# Reading a nanobody interface with an EthD family reductase

The target is an EthD family reductase from Sphingomonas: MAILSLHYRMPEDGTFDFDYYTSEHLRLVQRIWGPLLTQVQVLKGVAAPGSQANPDFALITLLHFASDADLTSALAHPEAGSLQQDIANFSPVLPAMQFNSELAG

The starting nanobody, numbered sequentially along its chain, is: QVQLQESGGGLVQPGGSLRLSCAASGTDINYNPMGWYRQAPGKERELVASILLFGYPIYAESVEGRFTISRDNVKNTLYLQMNSLKPEDTAMYYCRDEKTKSWGQGTQVTVSS

All structures here are computed, and every verdict that a change strengthens, weakens or maintains binding is a prediction, not a measurement.

## CDR2 and CDR1 against the target's helices

The first design makes the replacement L53Y in CDR2, and it is predicted to impair binding severely relative to the starting nanobody, our baseline. The binder's L53 rests against the target's helical residues W33, L75 and A80, and its backbone forms a hydrogen bond with the backbone of L75. With tyrosine here, the model finds no reliable placement for the nanobody, so there are no new contacts to read. Tyrosine is longer and more rigid than leucine, and may be hard to accommodate alongside the other side chains of this particular design. The baseline keeps L53.

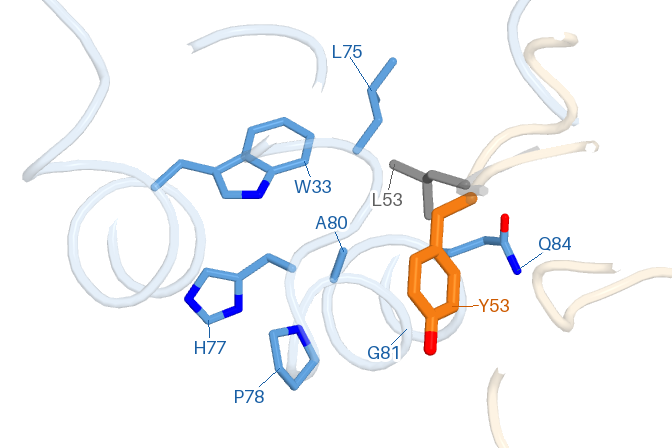
L53Y near the target's W33, L75, A80 and Q84, with the old side chain in gray, the new one in orange and target residues in blue. Dashes in these pictures mark polar contacts in a single prediction; a bond that most other predictions lack is treated as absent in the text.

L53E + E98I is also predicted to impair binding heavily, again without a dependable binding arrangement. Glutamate at binder position 53 would bring a charge to the nonpolar patch formed by the target's W33, L75 and A80, giving up water with no opposite charge to compensate. E98, in CDR3, only grazes the target's P78. That makes position 53 the likelier culprit, although a paired change cannot establish it. Neither replacement is kept.

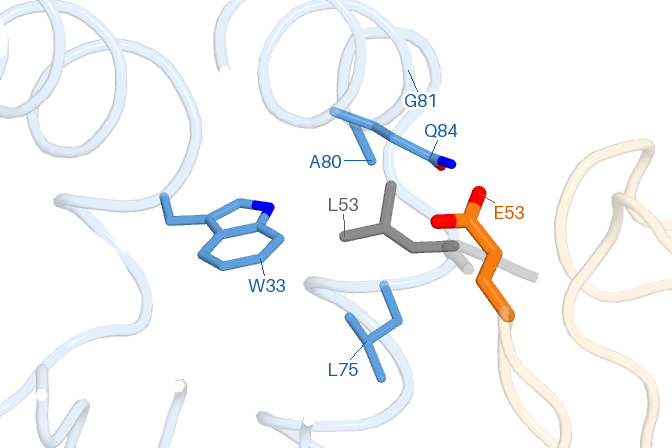
L53E, shown with the target's W33, L75, A80, G81 and Q84.

For Y31T, in CDR1, the prediction is a large loss of binding. The baseline's Y31 lies along a target helix, covering G81, Q84 and Q85. Glycine has no side chain, so it leaves an exposed stretch of helix where a flat ring can settle. Threonine is short and branched, and probably cannot span that surface. The complex can no longer be modelled with confidence, and Y31 stays.

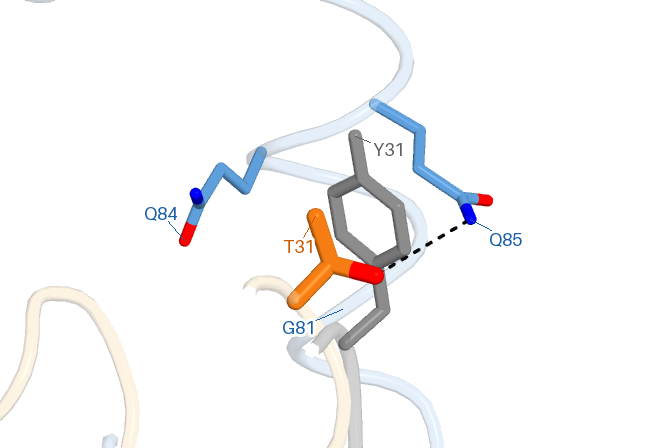
Y31T beside the target's G81, Q84 and Q85.

Nearby in CDR1, P33W is predicted to impair binding sharply. The binder's P33 fits against the target's A76 and P78, where a helix gives way to a loop. The tryptophan design has no trustworthy placement. A plausible reading is that this close approach suits a compact residue and leaves little room for a double ring; removing proline also frees a backbone that it had restrained. The baseline is unchanged.

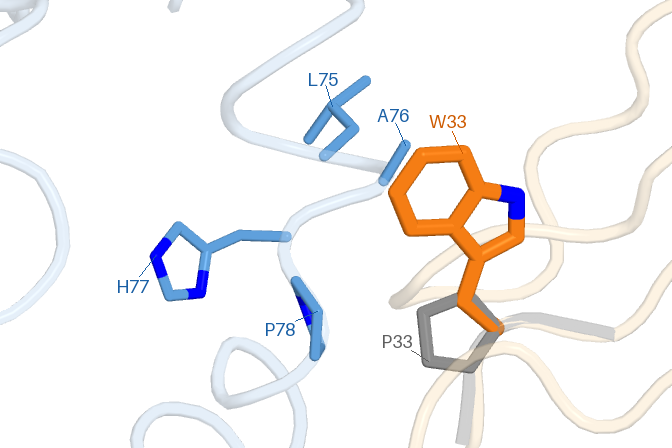
P33W laid onto the baseline's pose, next to the target's L75, A76, H77 and P78.

## CDR3 and the loop around P78

K99D is predicted to impair binding greatly. In the baseline, the binder's K99 does two jobs: it leans on the target's P78 and forms a salt bridge with E79. Aspartate is much shorter and would set a negative charge near that glutamate. Lost packing and charge repulsion could both contribute, but the model offers no settled complex in which to tell them apart. The replacement is dropped.

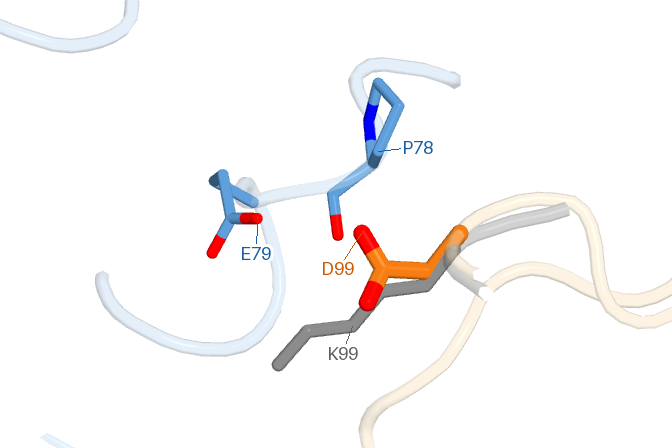
K99D laid onto the baseline's pose, facing the target's P78 and E79.

Putting an aromatic ring at the same position, with K99W, likewise brings a steep predicted drop in binding. Tryptophan often stacks well against proline, yet here no convincing complex emerges. It cannot pair with the target's E79 as lysine does, and its rigid bulk may fit poorly beside P78, where a flexible chain can adjust. K99 remains in the baseline.

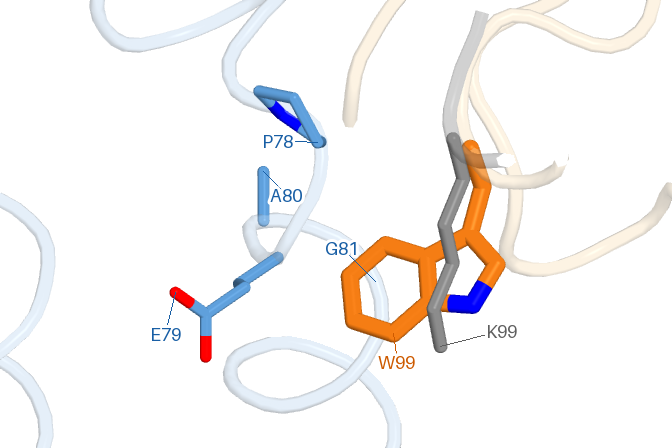
K99W with the target's P78, E79, A80 and G81.

## The tip of CDR2 and its neighbors

With F54S, binding is predicted to be badly impaired. The binder's F54 reaches the target's Q84 and I87 on a helix, P95 in a loop and M97 on a strand, and its backbone hydrogen-bonds to Q84. Serine could in principle keep a backbone bond, but it offers almost nothing to fill this largely hydrophobic site. The nanobody loses its well-defined position, which suggests that side-chain packing matters here. F54 is retained.

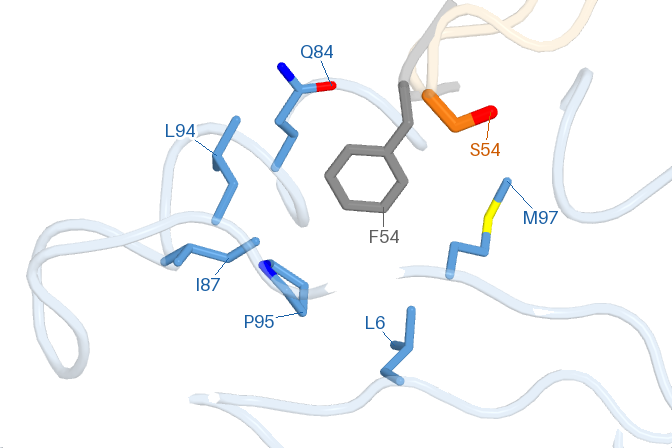
F54S laid onto the baseline's pose, among the target's Q84, I87, L94, P95 and M97.

The next design combines Y31F + L53H and is predicted to impair binding by a wide margin. Phenylalanine preserves the ring that covers the target's G81, Q84 and Q85, removing only the hydroxyl. Histidine brings polar nitrogens to the patch at the target's W33, L75 and A80, where they may lack hydrogen-bond partners. The second change looks more disruptive, but with no reliable structure and neither replacement tested alone, the blame cannot be assigned. Both are discarded.

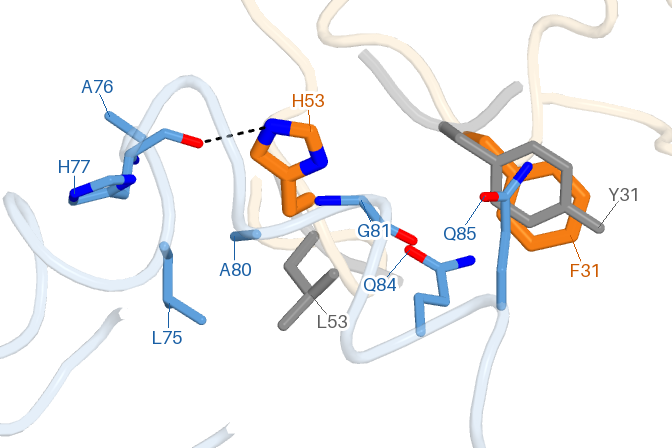
Y31F + L53H, shown with the target's L75, A80, G81, Q84 and Q85.

F54Q, too, is predicted to impair binding strongly, and its complex is left uncertain. Glutamine has more reach than serine, but it would deliver a polar amide to the target's I87, P95 and M97, where phenylalanine presents only hydrocarbon. Read together, the two designs suggest that this site needs nonpolar bulk and that length alone is insufficient. The starting nanobody is still the baseline.

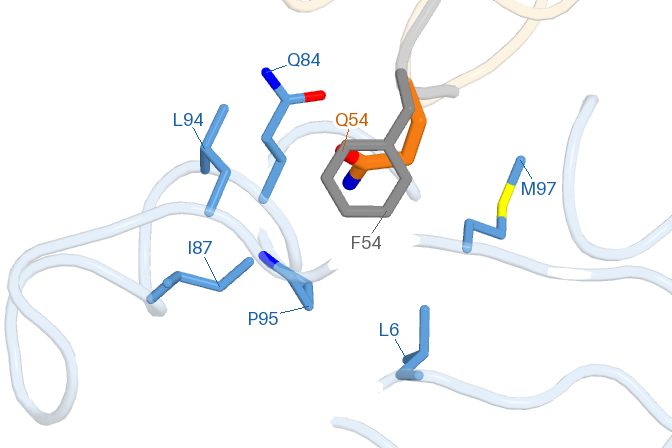
F54Q laid onto the baseline's pose, with the target's Q84, I87, L94, P95 and M97.

## Around the rim of the interface

E98V is predicted to leave binding essentially unchanged. Where the binder's E98 only brushes the target's P78, valine makes firm contact with it. Elsewhere, however, the binder's P33 loses its contact with P78, and K99 loses its salt bridge to E79. The gain and the losses may cancel, which is a reason always to inspect the whole interface after a local change. The result also suggests that the salt bridge is not indispensable. With no advantage, V98 is not carried forward.

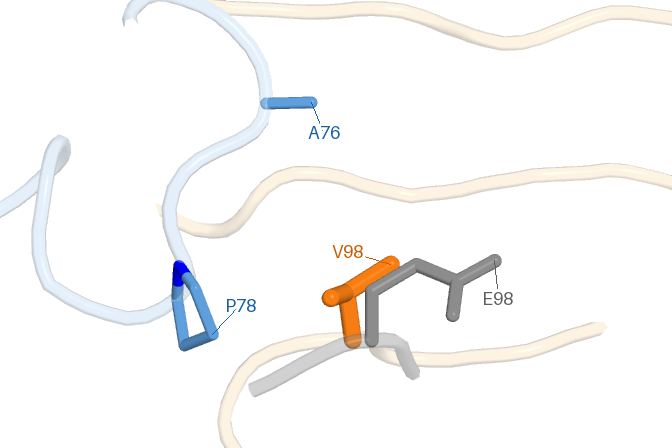
E98V near the target's A76 and P78.

A large predicted impairment of binding follows I29L + L52I, although both replacements merely exchange isomers. I29, in CDR1, has no consistent contact with the target, while L52, in CDR2, sits against the target's L75 and A76. Isoleucine branches closer to the backbone than leucine and could disturb that fit; alternatively, the change at position 29 could reshape CDR1. The model gives no secure arrangement to help choose between these explanations, and both original residues stay.

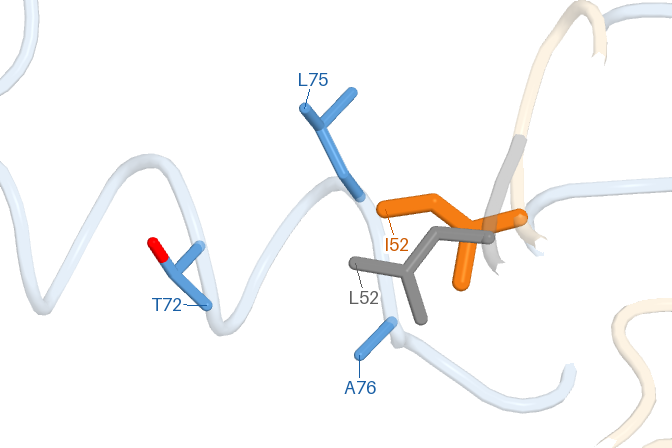
L52I against the target's T72, L75 and A76.

Y31L + I58K is predicted to impair binding, though less drastically. The binder's L31 still touches the target's Q85 but gives up the contacts that tyrosine makes with G81 and Q84. In CDR2, K58 now lies against the target's T72, which isoleucine scarcely reaches. The reduced helix coverage agrees with Y31T in suggesting that a broad ring suits position 31, but lysine may carry its own cost. The pair is set aside.

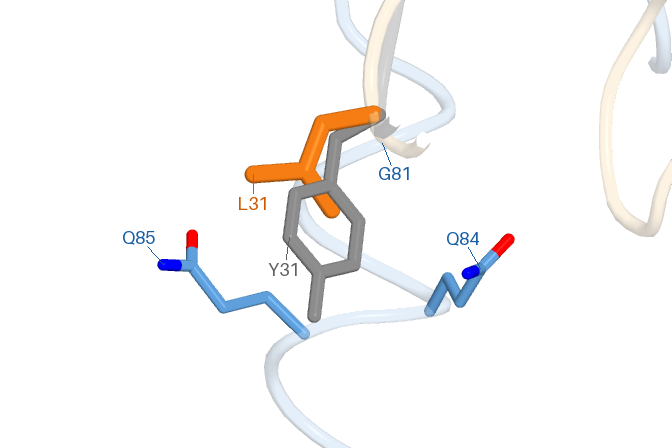
Y31L alongside the target's G81, Q84 and Q85.

Back in CDR3, K99V is predicted to impair binding as well. Valine keeps the contact with the target's P78 but cannot form a salt bridge to E79, and the binder's P33 also slips away from P78. E98V loses those same interactions without a net penalty, though it gains a contact in exchange, whereas V99 adds nothing. Lysine's combination of length, flexibility and positive charge appears to suit this loop better than the alternatives tried, and it stays.

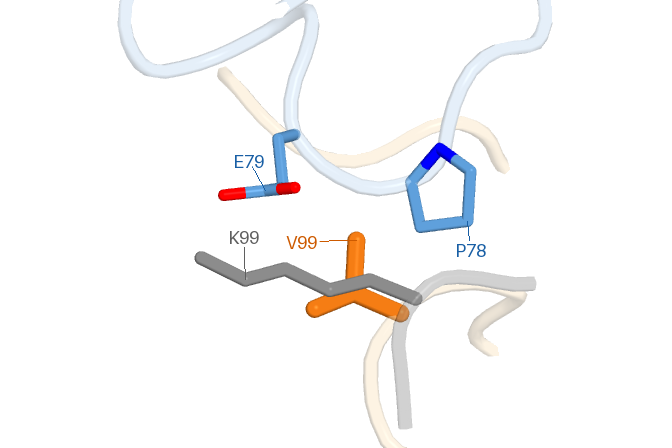
K99V beside the target's P78 and E79.

The replacement Y56K, in CDR2, is predicted to impair binding profoundly. The binder's Y56 meets F99 on a target strand, pairing one aromatic side chain with another. Lysine can interact favorably with an aromatic face, but it needs suitable geometry and lacks tyrosine's broad, rigid surface. No credible placement is found, so the ring is probably an important support. The baseline keeps Y56.

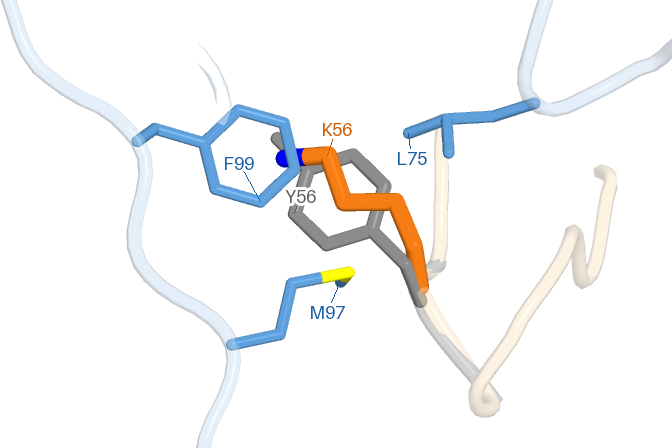
Y56K, shown with the target's L75, M97 and F99.

## CDR2 and the adjoining loops

I58L is predicted to improve binding. Isoleucine and leucine at this binder position both make only glancing contact with the target's T72, so the contacts do not explain the gain. Moving the side-chain branch might help CDR2 settle, but that is conjecture. L58 is carried forward, and this design becomes the baseline.

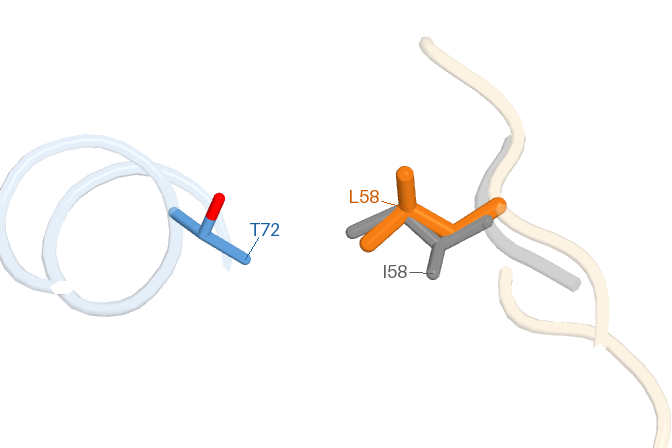
I58L next to the target's T72.

On that baseline, F54L + E98G is predicted to improve binding further. The binder's L54 preserves the backbone hydrogen bond to the target's Q84 and the packing with Q84, P95 and M97, while exchanging contact with I87 for contact with L94. Unlike serine and glutamine, leucine supplies nonpolar bulk, so this site evidently can do without an aromatic ring.

G98, like the glutamate before it, hardly meets the target's P78. Meanwhile the binder's P33 loses contact with P78 and K99 loses its salt bridge to E79, as happens with E98V. The gain could come from leucine's fit, from removing a negative charge or from added freedom in CDR3, and neither replacement can be credited alone. Both join L58 in the new baseline.

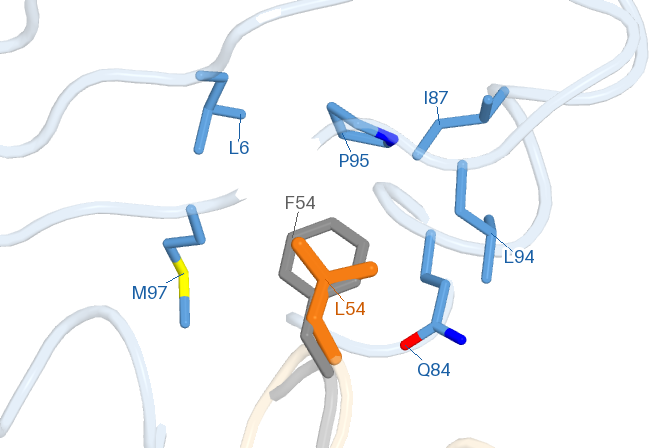
F54L among the target's Q84, I87, L94, P95 and M97.

L53Y now returns on this updated baseline, and it is predicted to improve binding. The binder's Y53 keeps leucine's contacts with the target's W33, L75 and A80, along with the backbone hydrogen bond to L75, and extends to L83, Q84 and M97. The larger side chain thus ties together more of the target's helical surface and a neighboring strand.

This same replacement is severely unfavorable in the starting nanobody, so its effect depends on context. One attractive inference is that shrinking the adjacent F54 to leucine makes room for the ring, since Y53 reaches Q84 and M97, both of which F54 also touches. However, I58L and E98G are present too, and the cause is not isolated. Y53 enters the baseline.

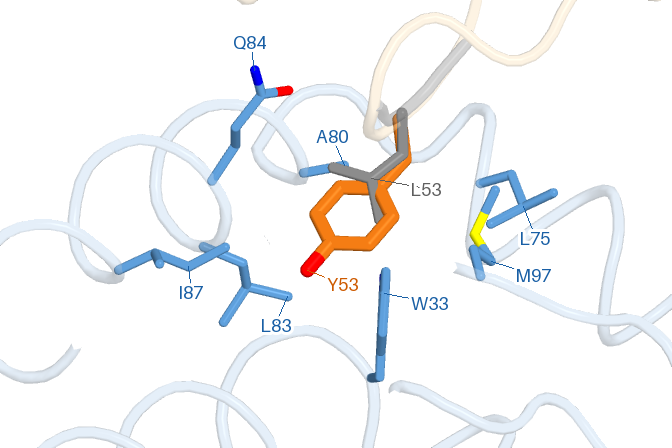
L53Y with the target's W33, L75, A80, L83, Q84 and M97.

For P33S, the prediction is impaired binding. The binder's P33 at this point rests only on the target's A76. Serine maintains that contact and adds a hydrogen bond to the backbone of L75, so the contacts alone do not account for the decline. Proline may help hold CDR1 in shape, and a new hydrogen bond may only repay the cost of taking its partners out of water. P33 is kept.

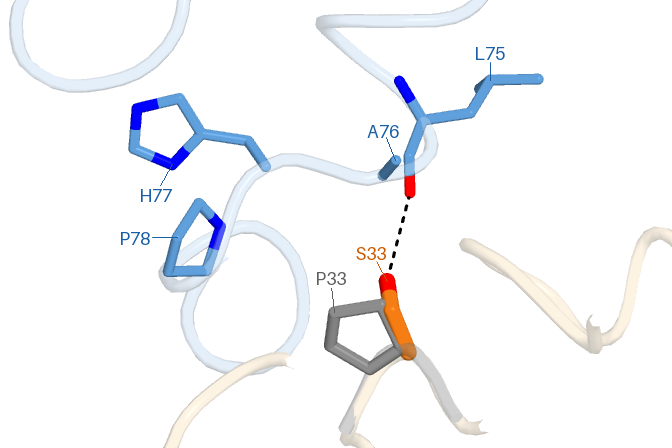
P33S near the target's L75, A76, H77 and P78.

P33F + Y53M is predicted to impair binding dramatically, with no clear position for the nanobody. Phenylalanine would bring a large ring to the close approach at the target's A76, recalling P33W. Methionine stays hydrophobic, but lacks the flat surface that Y53 spreads between the target's W33, L75, L83 and M97. Either replacement or both could be responsible, and neither is adopted.

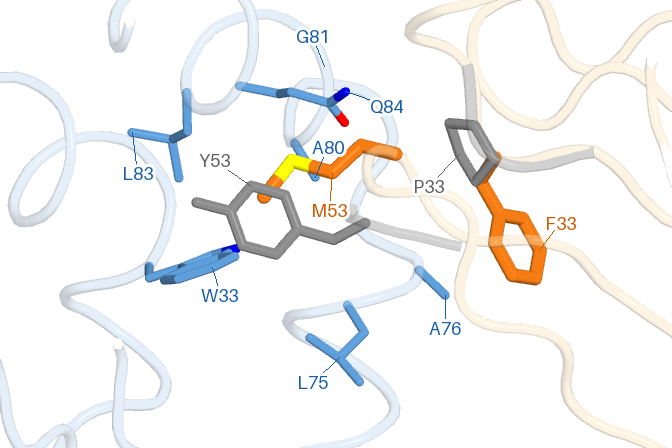
P33F + Y53M laid onto the baseline's pose, with the target's W33, L75, A76, L83 and Q84.

## What this target wants from a binder

The best design overall carries L53Y + F54L + I58L + E98G. It has a confidently modelled interface and is predicted to bind far better than the starting nanobody.

Its sequence is: QVQLQESGGGLVQPGGSLRLSCAASGTDINYNPMGWYRQAPGKERELVASILYLGYPLYAESVEGRFTISRDNVKNTLYLQMNSLKPEDTAMYYCRDGKTKSWGQGTQVTVSS

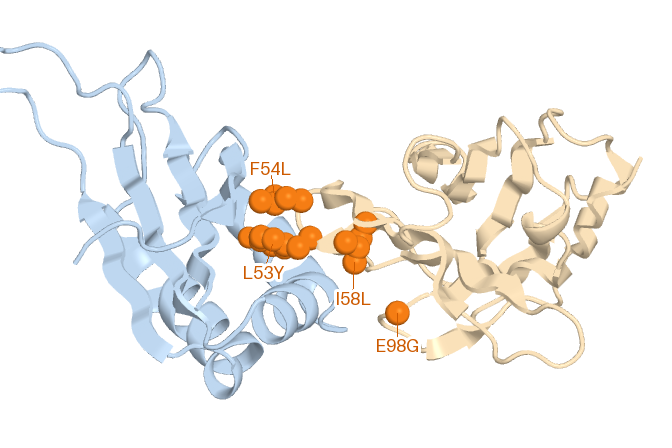
The whole final complex, with the target in pale blue, the binder in pale orange and the side chains that differ from the start as orange spheres.

The predictions favor an interface carried by hydrophobic and aromatic side chains in CDR2. The binder's L52 covers the target's L75 and A76, Y53 spans the surface from W33 and L75 to L83 and M97, and L54 sits against L94, P95 and M97. The backbones of positions 53 and 54 hydrogen-bond to the target's L75 and Q84, respectively. The binder's Y56 completes the patch, contacting the target's L75, M97 and F99 in the final model. Position 54 appears to need nonpolar bulk, and tyrosine at 53 is favored only in the background containing L54, L58 and G98.

Around this core, the predictions favor the binder's Y31 over the target's G81, Q84 and Q85, a compact proline at binder position 33 against A76, and lysine at binder position 99 against P78, even though the final model lacks the salt bridge to E79. Leucine is preferred to isoleucine at binder position 58 for reasons the contacts do not reveal, and position 98 can do without its glutamate.

The changes that the predictions disfavor are serine or glutamine at binder position 54, lysine at 56, smaller aliphatic or polar side chains at 31, large rings or serine at 33, and aspartate, tryptophan or valine at 99. Glutamate, histidine and methionine at 53 and isoleucine at 52 also warrant caution, though each was tested only as part of a pair. Above all, they favor choosing each side chain together with its surroundings, since a replacement that fits poorly in one design can be an asset in another.